# Reshaping an antibody Fv against a bacterial DUF5678 protein

The starting design is an antibody Fv, made of heavy chain (HC) and light chain (LC) variable domains, that sits across a helix, several strands and a loop of a bacterial DUF5678 domain-containing protein. All structures and effects on binding described here come from computation, not experiment.

Target sequence: MSDKLSMSQIEKNFHDEWVLIEDPETTDTLQIKSGKVLWHSKDEDEVLRKFGELSPKHSAIIYIGRIIDDKVIII

Starting design: VH: QVQLQESGPGLVKPSETLSLTCTVSGFLFILSYWHWVRQAPGKGLEWLGVINGDIYEAYNTPFTSRLTISVDTSKNQFSLKLSSVTAADTAVYYCAREKDFSLAHWGQGTLVTVSS VL: EIVLTQSPDFQSVTPKEKVTITCRASQSVIYFLHWYQQKPDQSPKLLIKHASTLASGIPSRFSGSGSGTDFTLTINSLEAEDAATYYCQQSYSTPLTFGQGTKLEIK

Predicted starting complex, target first:
Amino acid sequence: MSDKLSMSQIEKNFHDEWVLIEDPETTDTLQIKSGKVLWHSKDEDEVLRKFGELSPKHSAIIYIGRIIDDKVIII
Amino acid sequence: QVQLQESGPGLVKPSETLSLTCTVSGFLFILSYWHWVRQAPGKGLEWLGVINGDIYEAYNTPFTSRLTISVDTSKNQFSLKLSSVTAADTAVYYCAREKDFSLAHWGQGTLVTVSS
Amino acid sequence: EIVLTQSPDFQSVTPKEKVTITCRASQSVIYFLHWYQQKPDQSPKLLIKHASTLASGIPSRFSGSGSGTDFTLTINSLEAEDAATYYCQQSYSTPLTFGQGTKLEIK
């Protein structure tokens, strides 16, 4: 899928969920600006398992929450 | 399912270094946040710190000068070293895995006694 | 550091009664407040995450509510195996902190 979403769109669509993002575009401070959402779930382990299944070469796993911005895993 | 097991000496002399290892089986080790929590006899739970692979670590404020948490990804282990121990460090030590920002998986705990 | 204060410290209760335990945070933790049960000589067990979401395998007699600074754990019909110490814990910011615990005994 070539449909990249902005972080604003990701925040709107996946509130309170974990998302697996392929080919994230980042700022100079490694904040995510956009990317392709490969998977999303309220269950972190579902997203981690999907990461293992899909094995994307450049990805990020992030929680989409109103307050917690520091828990980002960029792989 | 994720399993955690603490190991290490149950007795440590004052002023020495307490060293514990948590062996993890199951889920993706390098993608998880791994915690140490302790509980002195008859007391409440005290968070010690967290580590996530090589990327992130944080320690509870009283422990920043004498606590080190480290990982060995080849063995699926993370470890605790607490230097300059006193009787106040006598506690059951737990390792735990964070999931969805809560401590969802816990080891069985290991009692460490600091005594001459 | 965010201090969590539980009430009561101790409660002796009769089976089948409703039990309510409170946790007050010194500053807002939004919904990043979790509840654990610890039976004697056992590890803590997650009961409720994110203030109100029941953890997997936990009986429905347990429920949680609240947001911001005021949180409540409820056991709607206490059973004998619910005798334990209960802790709230916040994960809004480091250092992570626990409440002082609430011990429930069955009478």
């Amino acid at each position: 899928m070539s449909d990249k979403l902005s972080m604003s769109q990701i925040e709107k669509n996946f509130h309170d969920e974990w998302v697996l993002i392929e080919d994230p575009e980042t700022t100079d401070t490694l904040q995510i600006k956009s990317g392709k959402v490969l998977w999303h779930s309220k269950d972190e382990d579902e997203v981690l398992r999907k990461f293992g299944e899909l094995s994307p070469k450049h990805s990020a796993i992030i929680y989409i929450g109103r307050i917690i911005d520091d828990k980002v895993i960029i792989i | 399912q994720v399993q955690l097991q603490e190991s290490g000496p149950g007795l440590v002399k004052p002023s020495e270094t307490l060293s514990l290892t948590c062996t993890v089986s199951g889920f993706l080790f390098i993608l998880s946040y791994w915690h140490w929590v302790r509980q002195a006899p008859g007391k409440g739970l005290e968070w010690l710190g967290v580590i996530n692979g090589d990327i992130y670590e944080a320690y509870n404020t009283p422990f920043t000068s004498r606590l080190t948490i480290s990982v060995d990804t080849s063995k699926n282990q993370f470890s605790l070293k607490l230097s300059s121990v006193t009787a106040a460090d006598t506690a059951v030590y737990y390792c735990a895995r964070e999931k969805d920002f809560s401590l969802a998986h816990w080891g069985q705990g290991t009692l460490v006694t600091v005594s001459s | 550091e965010i201090v969590l204060t539980q009430s009561p410290d101790f409660q002796s209760v009769t089976p089948k009664e409703k039990v309510t335990i409170t946790c007050r945070a010194s500053q807002s933790v939004i919904y990043f407040l979790h509840w654990y049960q610890q039976k004697p000589d056992q590890s803590p067990k997650l009961l409720i995450k994110h203030a109100s979401t029941l953890a997997s395998g936990i009986p429905s007699r347990f429920s949680g509510s609240g947001s911001g600074t005021d949180f409540t754990l409820t056991i709607n019909s206490l059973e004998a195996e619910d005798a334990a110490t209960y802790y709230c814990q916040q994960s809004y910011s480091t250092p992570l902190t626990f409440g002082q615990g609430t011990k429930l005994e069955i009478k």

Numbering runs sequentially along each chain rather than following an antibody scheme. Binder residues carry HC or LC, and residues without a chain label belong to the target.

In the first heavy chain loop, CDR-H1, HC Phe27, HC Leu28 and HC Leu31 gather around Leu48 on the target's helix. CDR-H3 faces the acidic run of Asp43, Glu44 and Asp45, sets HC Phe101 against Trp18 and Tyr63, and pairs HC Glu98 with Lys71 in a salt bridge. The light chain covers Ile67 and Ile68 in a target loop.

Each mutant is made from, and compared with, the best design so far, called the parent.

## 1. HC Phe101→Glu and LC Ile30→Tyr

Here HC Phe101→Glu and LC Ile30→Tyr are examined together. Predicted binding is greatly diminished.

In the parent, HC Phe101 nestles among Trp18, Tyr63, Ile68 and Lys71, while LC Ile30 in CDR-L1 touches Ile67. The mutant cannot be placed reliably on the target. A carboxylate in that largely hydrophobic patch is a plausible cause, though the two replacements are not separated.

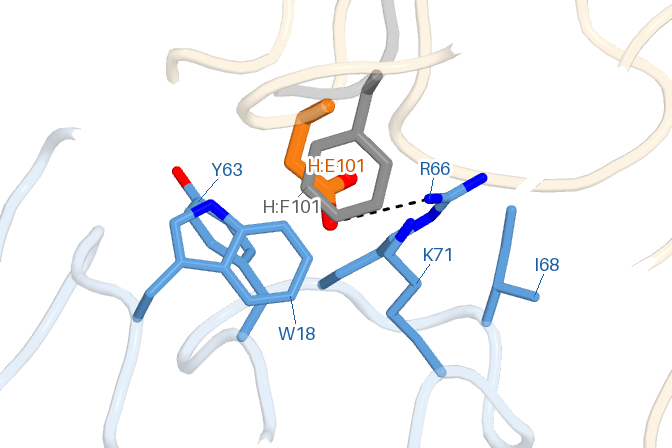
HC Phe101→Glu, with the old side chain in gray, the new one in orange, and target residues Trp18, Tyr63, Arg66, Ile68 and Lys71 in blue. The close-ups each come from a single predicted structure, whose polar contacts are dashed; the text counts only contacts that most of the models share.

## 2. HC Leu31→Asn and LC Ser91→Asp

Following HC Leu31→Asn and LC Ser91→Asp, the complex shows severely impaired predicted binding.

HC Leu31 lies against Leu48, Phe51 and Ile75, and LC Ser91 in CDR-L3 only grazes Ile68. The new contacts are uncertain, but both replacements bring strongly polar groups toward greasy surfaces, where they would probably shed water without finding hydrogen-bond partners.

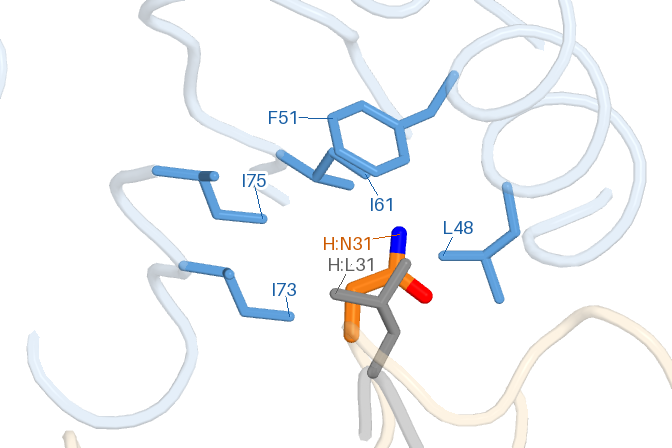
HC Leu31→Asn beside the target's Leu48, Phe51, Ile61, Ile73 and Ile75.

## 3. HC Phe27→Leu and HC Arg97→Lys

Carrying HC Phe27→Leu and HC Arg97→Lys, the binder forms an interaction predicted to be far weaker than the parent's.

HC Phe27 rests on Asp45, Leu48 and Arg49, and HC Arg97 in CDR-H3 forms a salt bridge with Asp45. Both changes look conservative, yet no dependable binding arrangement emerges. Leucine offers less surface, and lysine lacks arginine's broad, flat hydrogen-bonding group; either could matter.

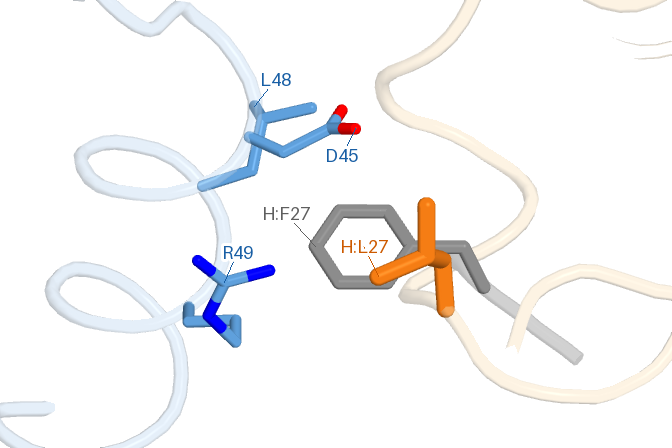
HC Phe27→Leu with the target's Asp45, Leu48 and Arg49.

## 4. HC Asp100→Ser

With HC Asp100→Ser, the binder is predicted to hold the target less firmly.

This CDR-H3 aspartate hydrogen-bonds to Trp18 and engages Glu44 through hydrogen bonds involving the backbone, despite the like charges of Asp43 and Glu44. Serine removes that repulsion, but the binder's placement becomes uncertain. It may be too short to fill the site.

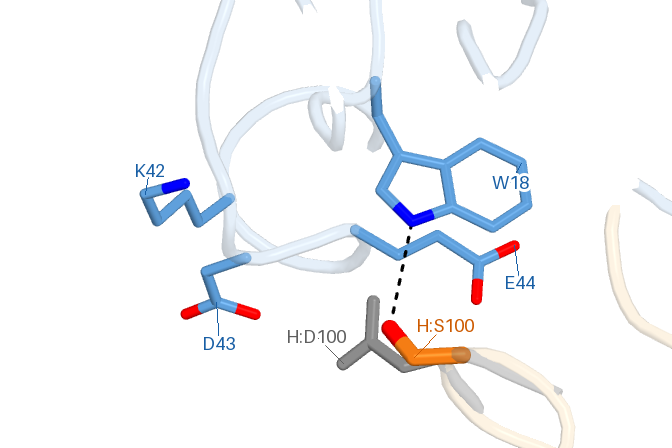
HC Asp100→Ser near the target's Trp18, Lys42, Asp43 and Glu44.

## 5. HC Tyr33→Gln and HC Asp100→Arg

For the HC Tyr33→Gln and HC Asp100→Arg mutant, computed affinity is much lower than the parent's.

The changes remove a CDR-H1 ring that leans on Lys71 and the aspartate beside Glu44. A positive charge looks attractive near acidic residues, but arginine may be too bulky here. Without a trustworthy structure, the lost ring is an equally possible cause.

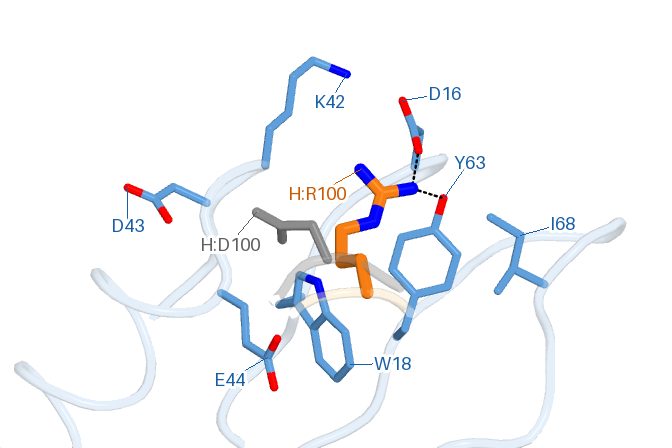
HC Asp100→Arg amid target residues including Trp18, Asp43, Glu44 and Tyr63.

## 6. HC Arg97→Lys and HC Phe101→Asn

Here HC Arg97→Lys is paired with HC Phe101→Asn. Modelled binding is sharply diminished.

One replacement alters the salt-bridge partner of Asp45, and the other puts a small amide where a ring meets Trp18 and Tyr63. The resulting complex is too uncertain to read, but CDR-H3 may lose both polar and hydrophobic support.

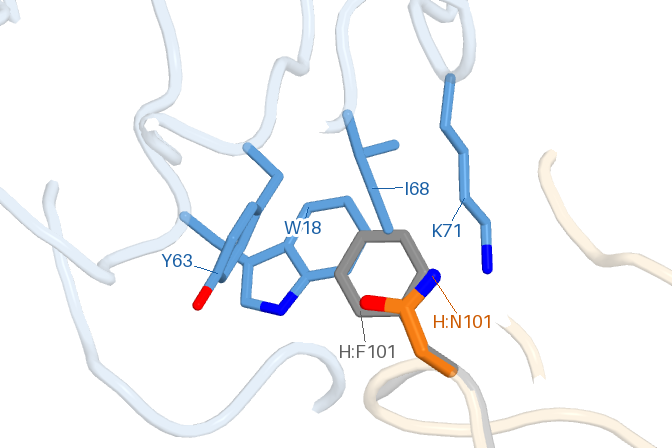
HC Phe101→Asn laid onto the parent's pose, with the target's Trp18, Tyr63, Ile68 and Lys71.

## 7. HC Leu31→Phe and HC Tyr33→Phe

Following HC Leu31→Phe and HC Tyr33→Phe, the complex shows impaired predicted binding.

HC Phe31 keeps the leucine's partners and adds Ile73, while HC Phe33 still meets Lys71. Elsewhere, HC Phe101 gains Ile67, but LC Ile30 loses Ile67 and LC Phe32 loses Ile68. Extra bulk may shift the binder at the light chain's expense, although the missing hydroxyl could also contribute.

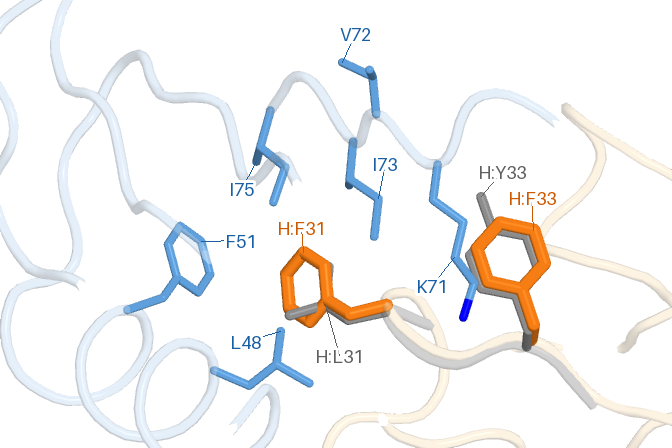
HC Leu31→Phe and HC Tyr33→Phe with target residues including Leu48, Phe51, Lys71 and Ile73.

## 8. HC Leu28→Ile and HC Arg97→Phe

Carrying HC Leu28→Ile and HC Arg97→Phe, the binder forms a much weaker modelled interaction than the parent does.

Isoleucine reshapes a side chain that touches Leu48, and phenylalanine cannot form a salt bridge with Asp45. The lost charge seems the likelier problem, but there is no reliable structure to confirm it.

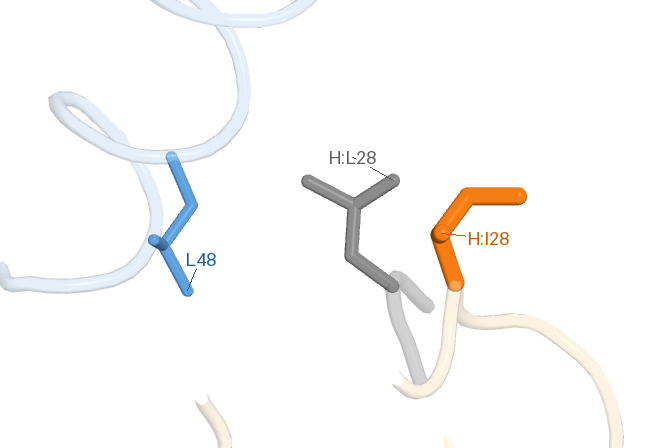
HC Leu28→Ile superimposed on the parent's pose, next to the target's Leu48.

## 9. HC Lys99→Ser

With HC Lys99→Ser, the binder is predicted to hold the target more firmly, and this mutant becomes the parent.

The CDR-H3 lysine forms salt bridges with Asp43 and Asp45; serine instead hydrogen-bonds to Asp45. Its neighbour HC Asp100 now settles against Asp43 and Glu44, and LC Ile30 moves from Ile67 to Arg66. The smaller residue probably lets the loop sit closer, a fit that can be worth more than complementary charge.

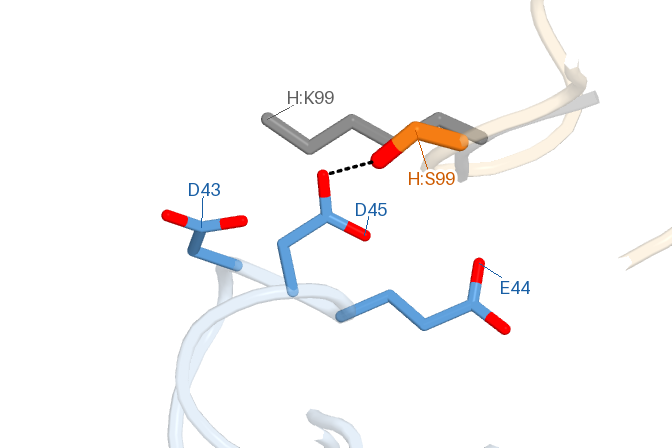
HC Lys99→Ser facing the target's Asp43, Glu44 and Asp45.

## 10. HC Ile55→Gly, HC Asp100→Asn and LC Tyr31→Asp

For the mutant combining HC Ile55→Gly, HC Asp100→Asn and LC Tyr31→Asp, expected affinity is higher than the parent's. All three are carried forward.

HC Asn100 keeps the Glu44 hydrogen bonds and bonds to Asp43 in place of Trp18. Retaining aspartate's shape without its repulsive charge is an appealing explanation, though this replacement is not isolated. HC position 55 in CDR-H2 has no lasting target contact before or after, and LC Asp31 gives up the tyrosine's hydrogen bonds to Asp16 and Tyr63. HC Phe101 and LC Phe32 shift from Ile68 to Ile67, and LC Thr94 loses a backbone hydrogen bond to Asp69.

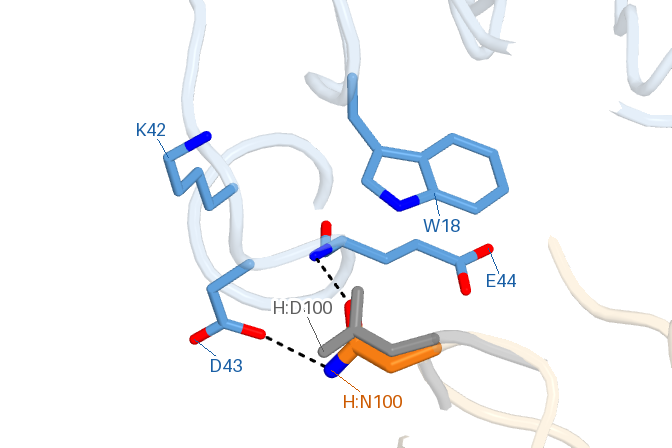
HC Asp100→Asn alongside the target's Trp18, Lys42, Asp43 and Glu44.

## 11. HC Ser99→Met and LC Tyr92→His

Here HC Ser99→Met and LC Tyr92→His are tested. Predicted binding is greatly reduced.

Methionine lies against Glu44 and Asp45, but serine's hydrogen bond disappears, as does the salt bridge between HC Arg97 and Asp45. In CDR-L3, LC His92 touches Ile68 as the tyrosine does. HC Asp54 gains a hydrogen bond to the Ile74 backbone, but the disruption around Asp45 may outweigh it.

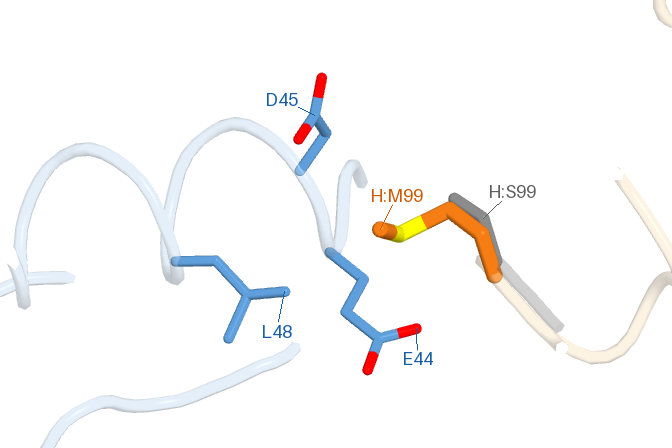
HC Ser99→Met with the target's Glu44, Asp45 and Leu48.

## 12. HC Leu28→Tyr and HC Arg97→Pro

Following HC Leu28→Tyr and HC Arg97→Pro, computed binding is badly impaired.

HC Leu28 only brushes Leu48 in this parent, whereas HC Arg97 still pairs with Asp45. The mutant finds no convincing position on the target. Proline is the stronger suspect, since it removes the charge and may distort the base of CDR-H3.

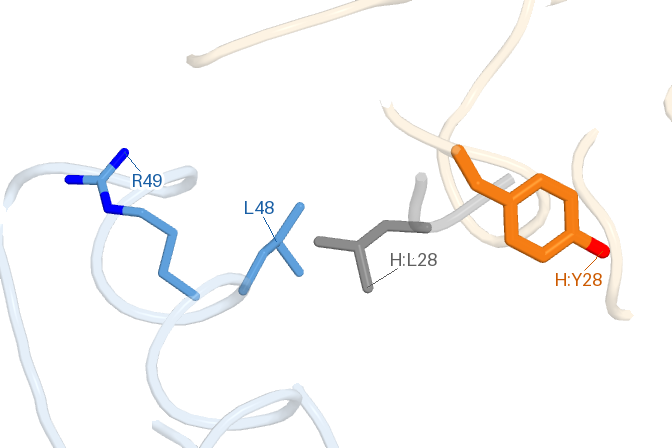
HC Leu28→Tyr overlaid on the parent's pose, near the target's Leu48 and Arg49.

## 13. HC Asp54→Gly and HC Ala58→Tyr

Carrying HC Asp54→Gly and HC Ala58→Tyr, the binder forms an interaction predicted to roughly match the parent's. Neither replacement is kept.

Both lie in CDR-H2. Glycine drops the aspartate's contact with Ile73, and HC position 58 makes no consistent contact as alanine or tyrosine. This loop appears to contribute little here.

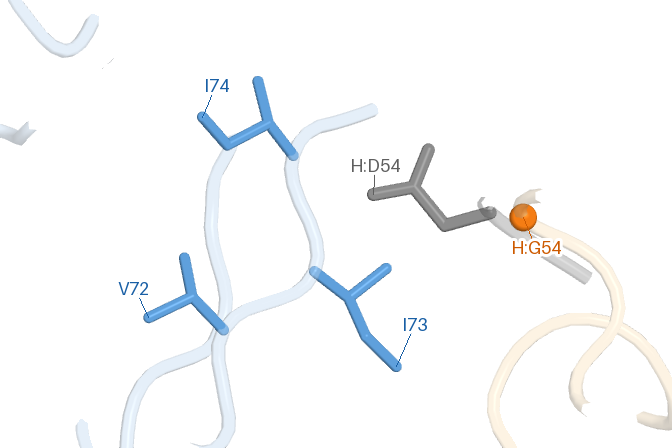
HC Asp54→Gly beside the target's Val72, Ile73 and Ile74.

## 14. HC Phe101→Leu and LC Thr94→Tyr

With HC Phe101→Leu and LC Thr94→Tyr, the binder is expected to grip the target more firmly. This is the new parent.

Leucine preserves the contacts with Trp18, Tyr63, Ile67 and Lys71, suggesting that this patch needs a hydrophobic group but not necessarily a ring. In CDR-L3, threonine hydrogen-bonds to Asp69; tyrosine rests against Asp69, bonds to it through the backbone, and reaches Lys71 with a further hydrogen bond.

New hydrogen bonds to the target's backbone also link HC Tyr33 to Val72, HC Asp54 to Ile74 and LC Tyr92 to Ile68, while HC Leu31 loses a contact with Ile61. Together, the replacements seem to seat the binder better along this loop and strand.

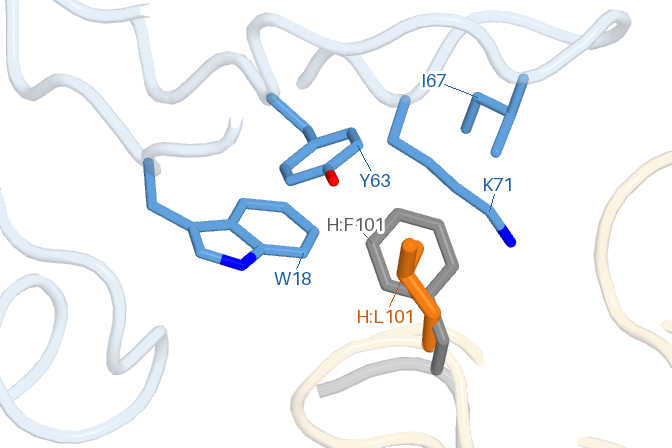
HC Phe101→Leu among the target's Trp18, Tyr63, Ile67 and Lys71.

## 15. HC Leu28→Val and HC Arg97→Lys

The HC Leu28→Val and HC Arg97→Lys mutant has a far lower predicted affinity than the parent.

Its contacts cannot be assigned with confidence. HC Leu28 hardly reaches Leu48, and lysine at HC position 97 has now fared badly alongside three different replacements. That suggests Asp45 needs arginine's geometry as well as its charge.

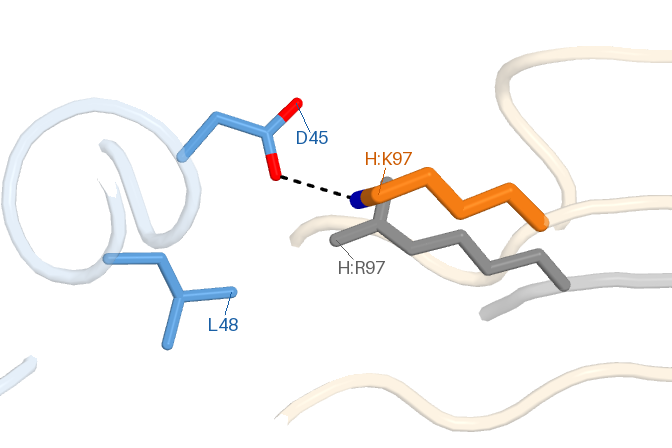
HC Arg97→Lys opposite the target's Asp45 and Leu48.

## 16. LC Ile30→Tyr and LC Leu96→Tyr

Here LC Ile30→Tyr and LC Leu96→Tyr are examined. Predicted binding is enhanced, and both join the parent.

LC Tyr30 lies against Arg66, as the isoleucine does. In CDR-L3, LC Tyr96 hydrogen-bonds to Lys71, where leucine has no stable contact. That added bond may explain the gain, though an aromatic ring beside arginine could help too. The result also points to HC Glu101 as the likelier culprit in mutant 1, which shares LC Tyr30.

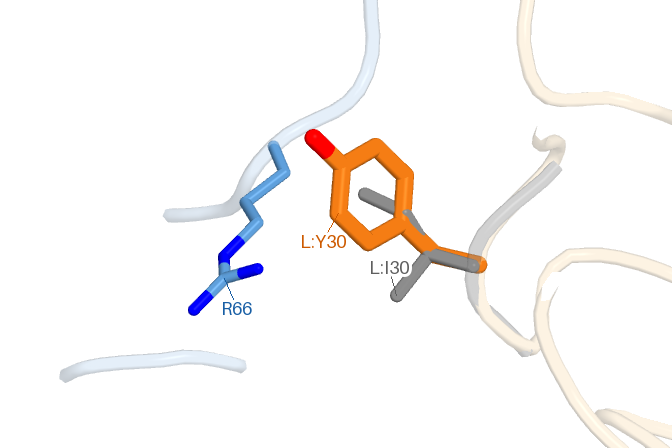
LC Ile30→Tyr next to the target's Arg66.

## 17. HC Asn100→Ser and HC Leu101→His

Following HC Asn100→Ser and HC Leu101→His, the complex shows weaker modelled binding.

Serine retains the Glu44 hydrogen bonds but loses the bond to Asp43 and the close fit against both residues. Histidine meets the same partners as leucine with a more polar surface. Either change could account for the decline, which comes even though HC Leu31 regains Ile61.

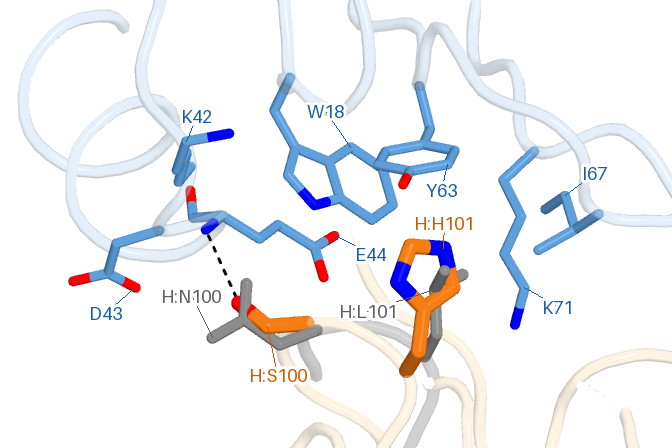
HC Asn100→Ser and HC Leu101→His with target residues including Trp18, Asp43, Glu44 and Tyr63.

## 18. HC Leu101→Asp, LC Tyr30→Gln and LC Tyr92→Val

Carrying HC Leu101→Asp, LC Tyr30→Gln and LC Tyr92→Val, the binder forms an interaction computed to be far weaker than the parent's.

No credible arrangement is found. Aspartate brings charge to the Trp18 and Tyr63 patch, while the light chain loses one ring on Arg66 and another spanning Arg66, Ile67 and Ile68. All three changes may hurt.

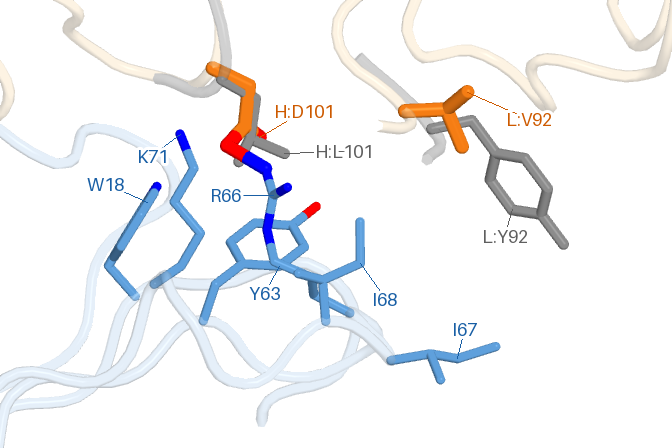
HC Leu101→Asp and LC Tyr92→Val with the target's Trp18, Tyr63, Arg66, Ile67, Ile68 and Lys71.

## What this target wants from a binder

The best design is mutant 16, with a confidently modelled interface and far better predicted binding than the start. It carries HC Ile55→Gly, HC Lys99→Ser, HC Asp100→Asn and HC Phe101→Leu, plus LC Ile30→Tyr, LC Tyr31→Asp, LC Thr94→Tyr and LC Leu96→Tyr.

Final design: VH: QVQLQESGPGLVKPSETLSLTCTVSGFLFILSYWHWVRQAPGKGLEWLGVINGDGYEAYNTPFTSRLTISVDTSKNQFSLKLSSVTAADTAVYYCARESNLSLAHWGQGTLVTVSS VL: EIVLTQSPDFQSVTPKEKVTITCRASQSVYDFLHWYQQKPDQSPKLLIKHASTLASGIPSRFSGSGSGTDFTLTINSLEAEDAATYYCQQSYSYPYTFGQGTKLEIK

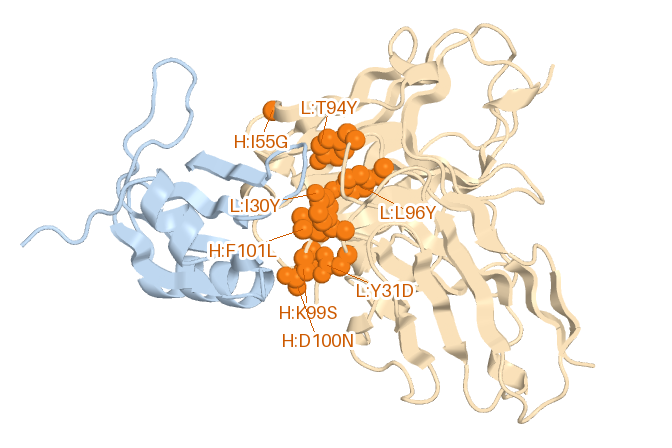
The whole final complex, with the target in pale blue, the binder in pale orange, and side chains that differ from the start as orange spheres.

At the target's acidic run, the predictions favor HC Arg97 for the Asp45 salt bridge, a small hydrogen-bonding residue such as HC Ser99, and the neutral amide of HC Asn100. Every mutant replacing the arginine fares much worse, although none changes it alone.

On the hydrophobic surfaces, they favor moderately sized nonpolar side chains: HC Leu31 against Leu48, Phe51 and Ile75, and HC Leu101 against Trp18, Tyr63 and Ile67. From Arg66 to Ile73 they favor tyrosines, which offer both broad surfaces and hydrogen bonds. LC Tyr30 and LC Tyr92 cover the loop, while HC Tyr33, LC Tyr94 and LC Tyr96 join HC Glu98 around Lys71.

The predictions, mostly from combined replacements, argue against polar or charged residues at HC positions 31 and 101, long side chains at HC position 99, and serine or arginine at HC position 100. Even on this target's acidic face, they favor a close fit over simply supplying more positive charge.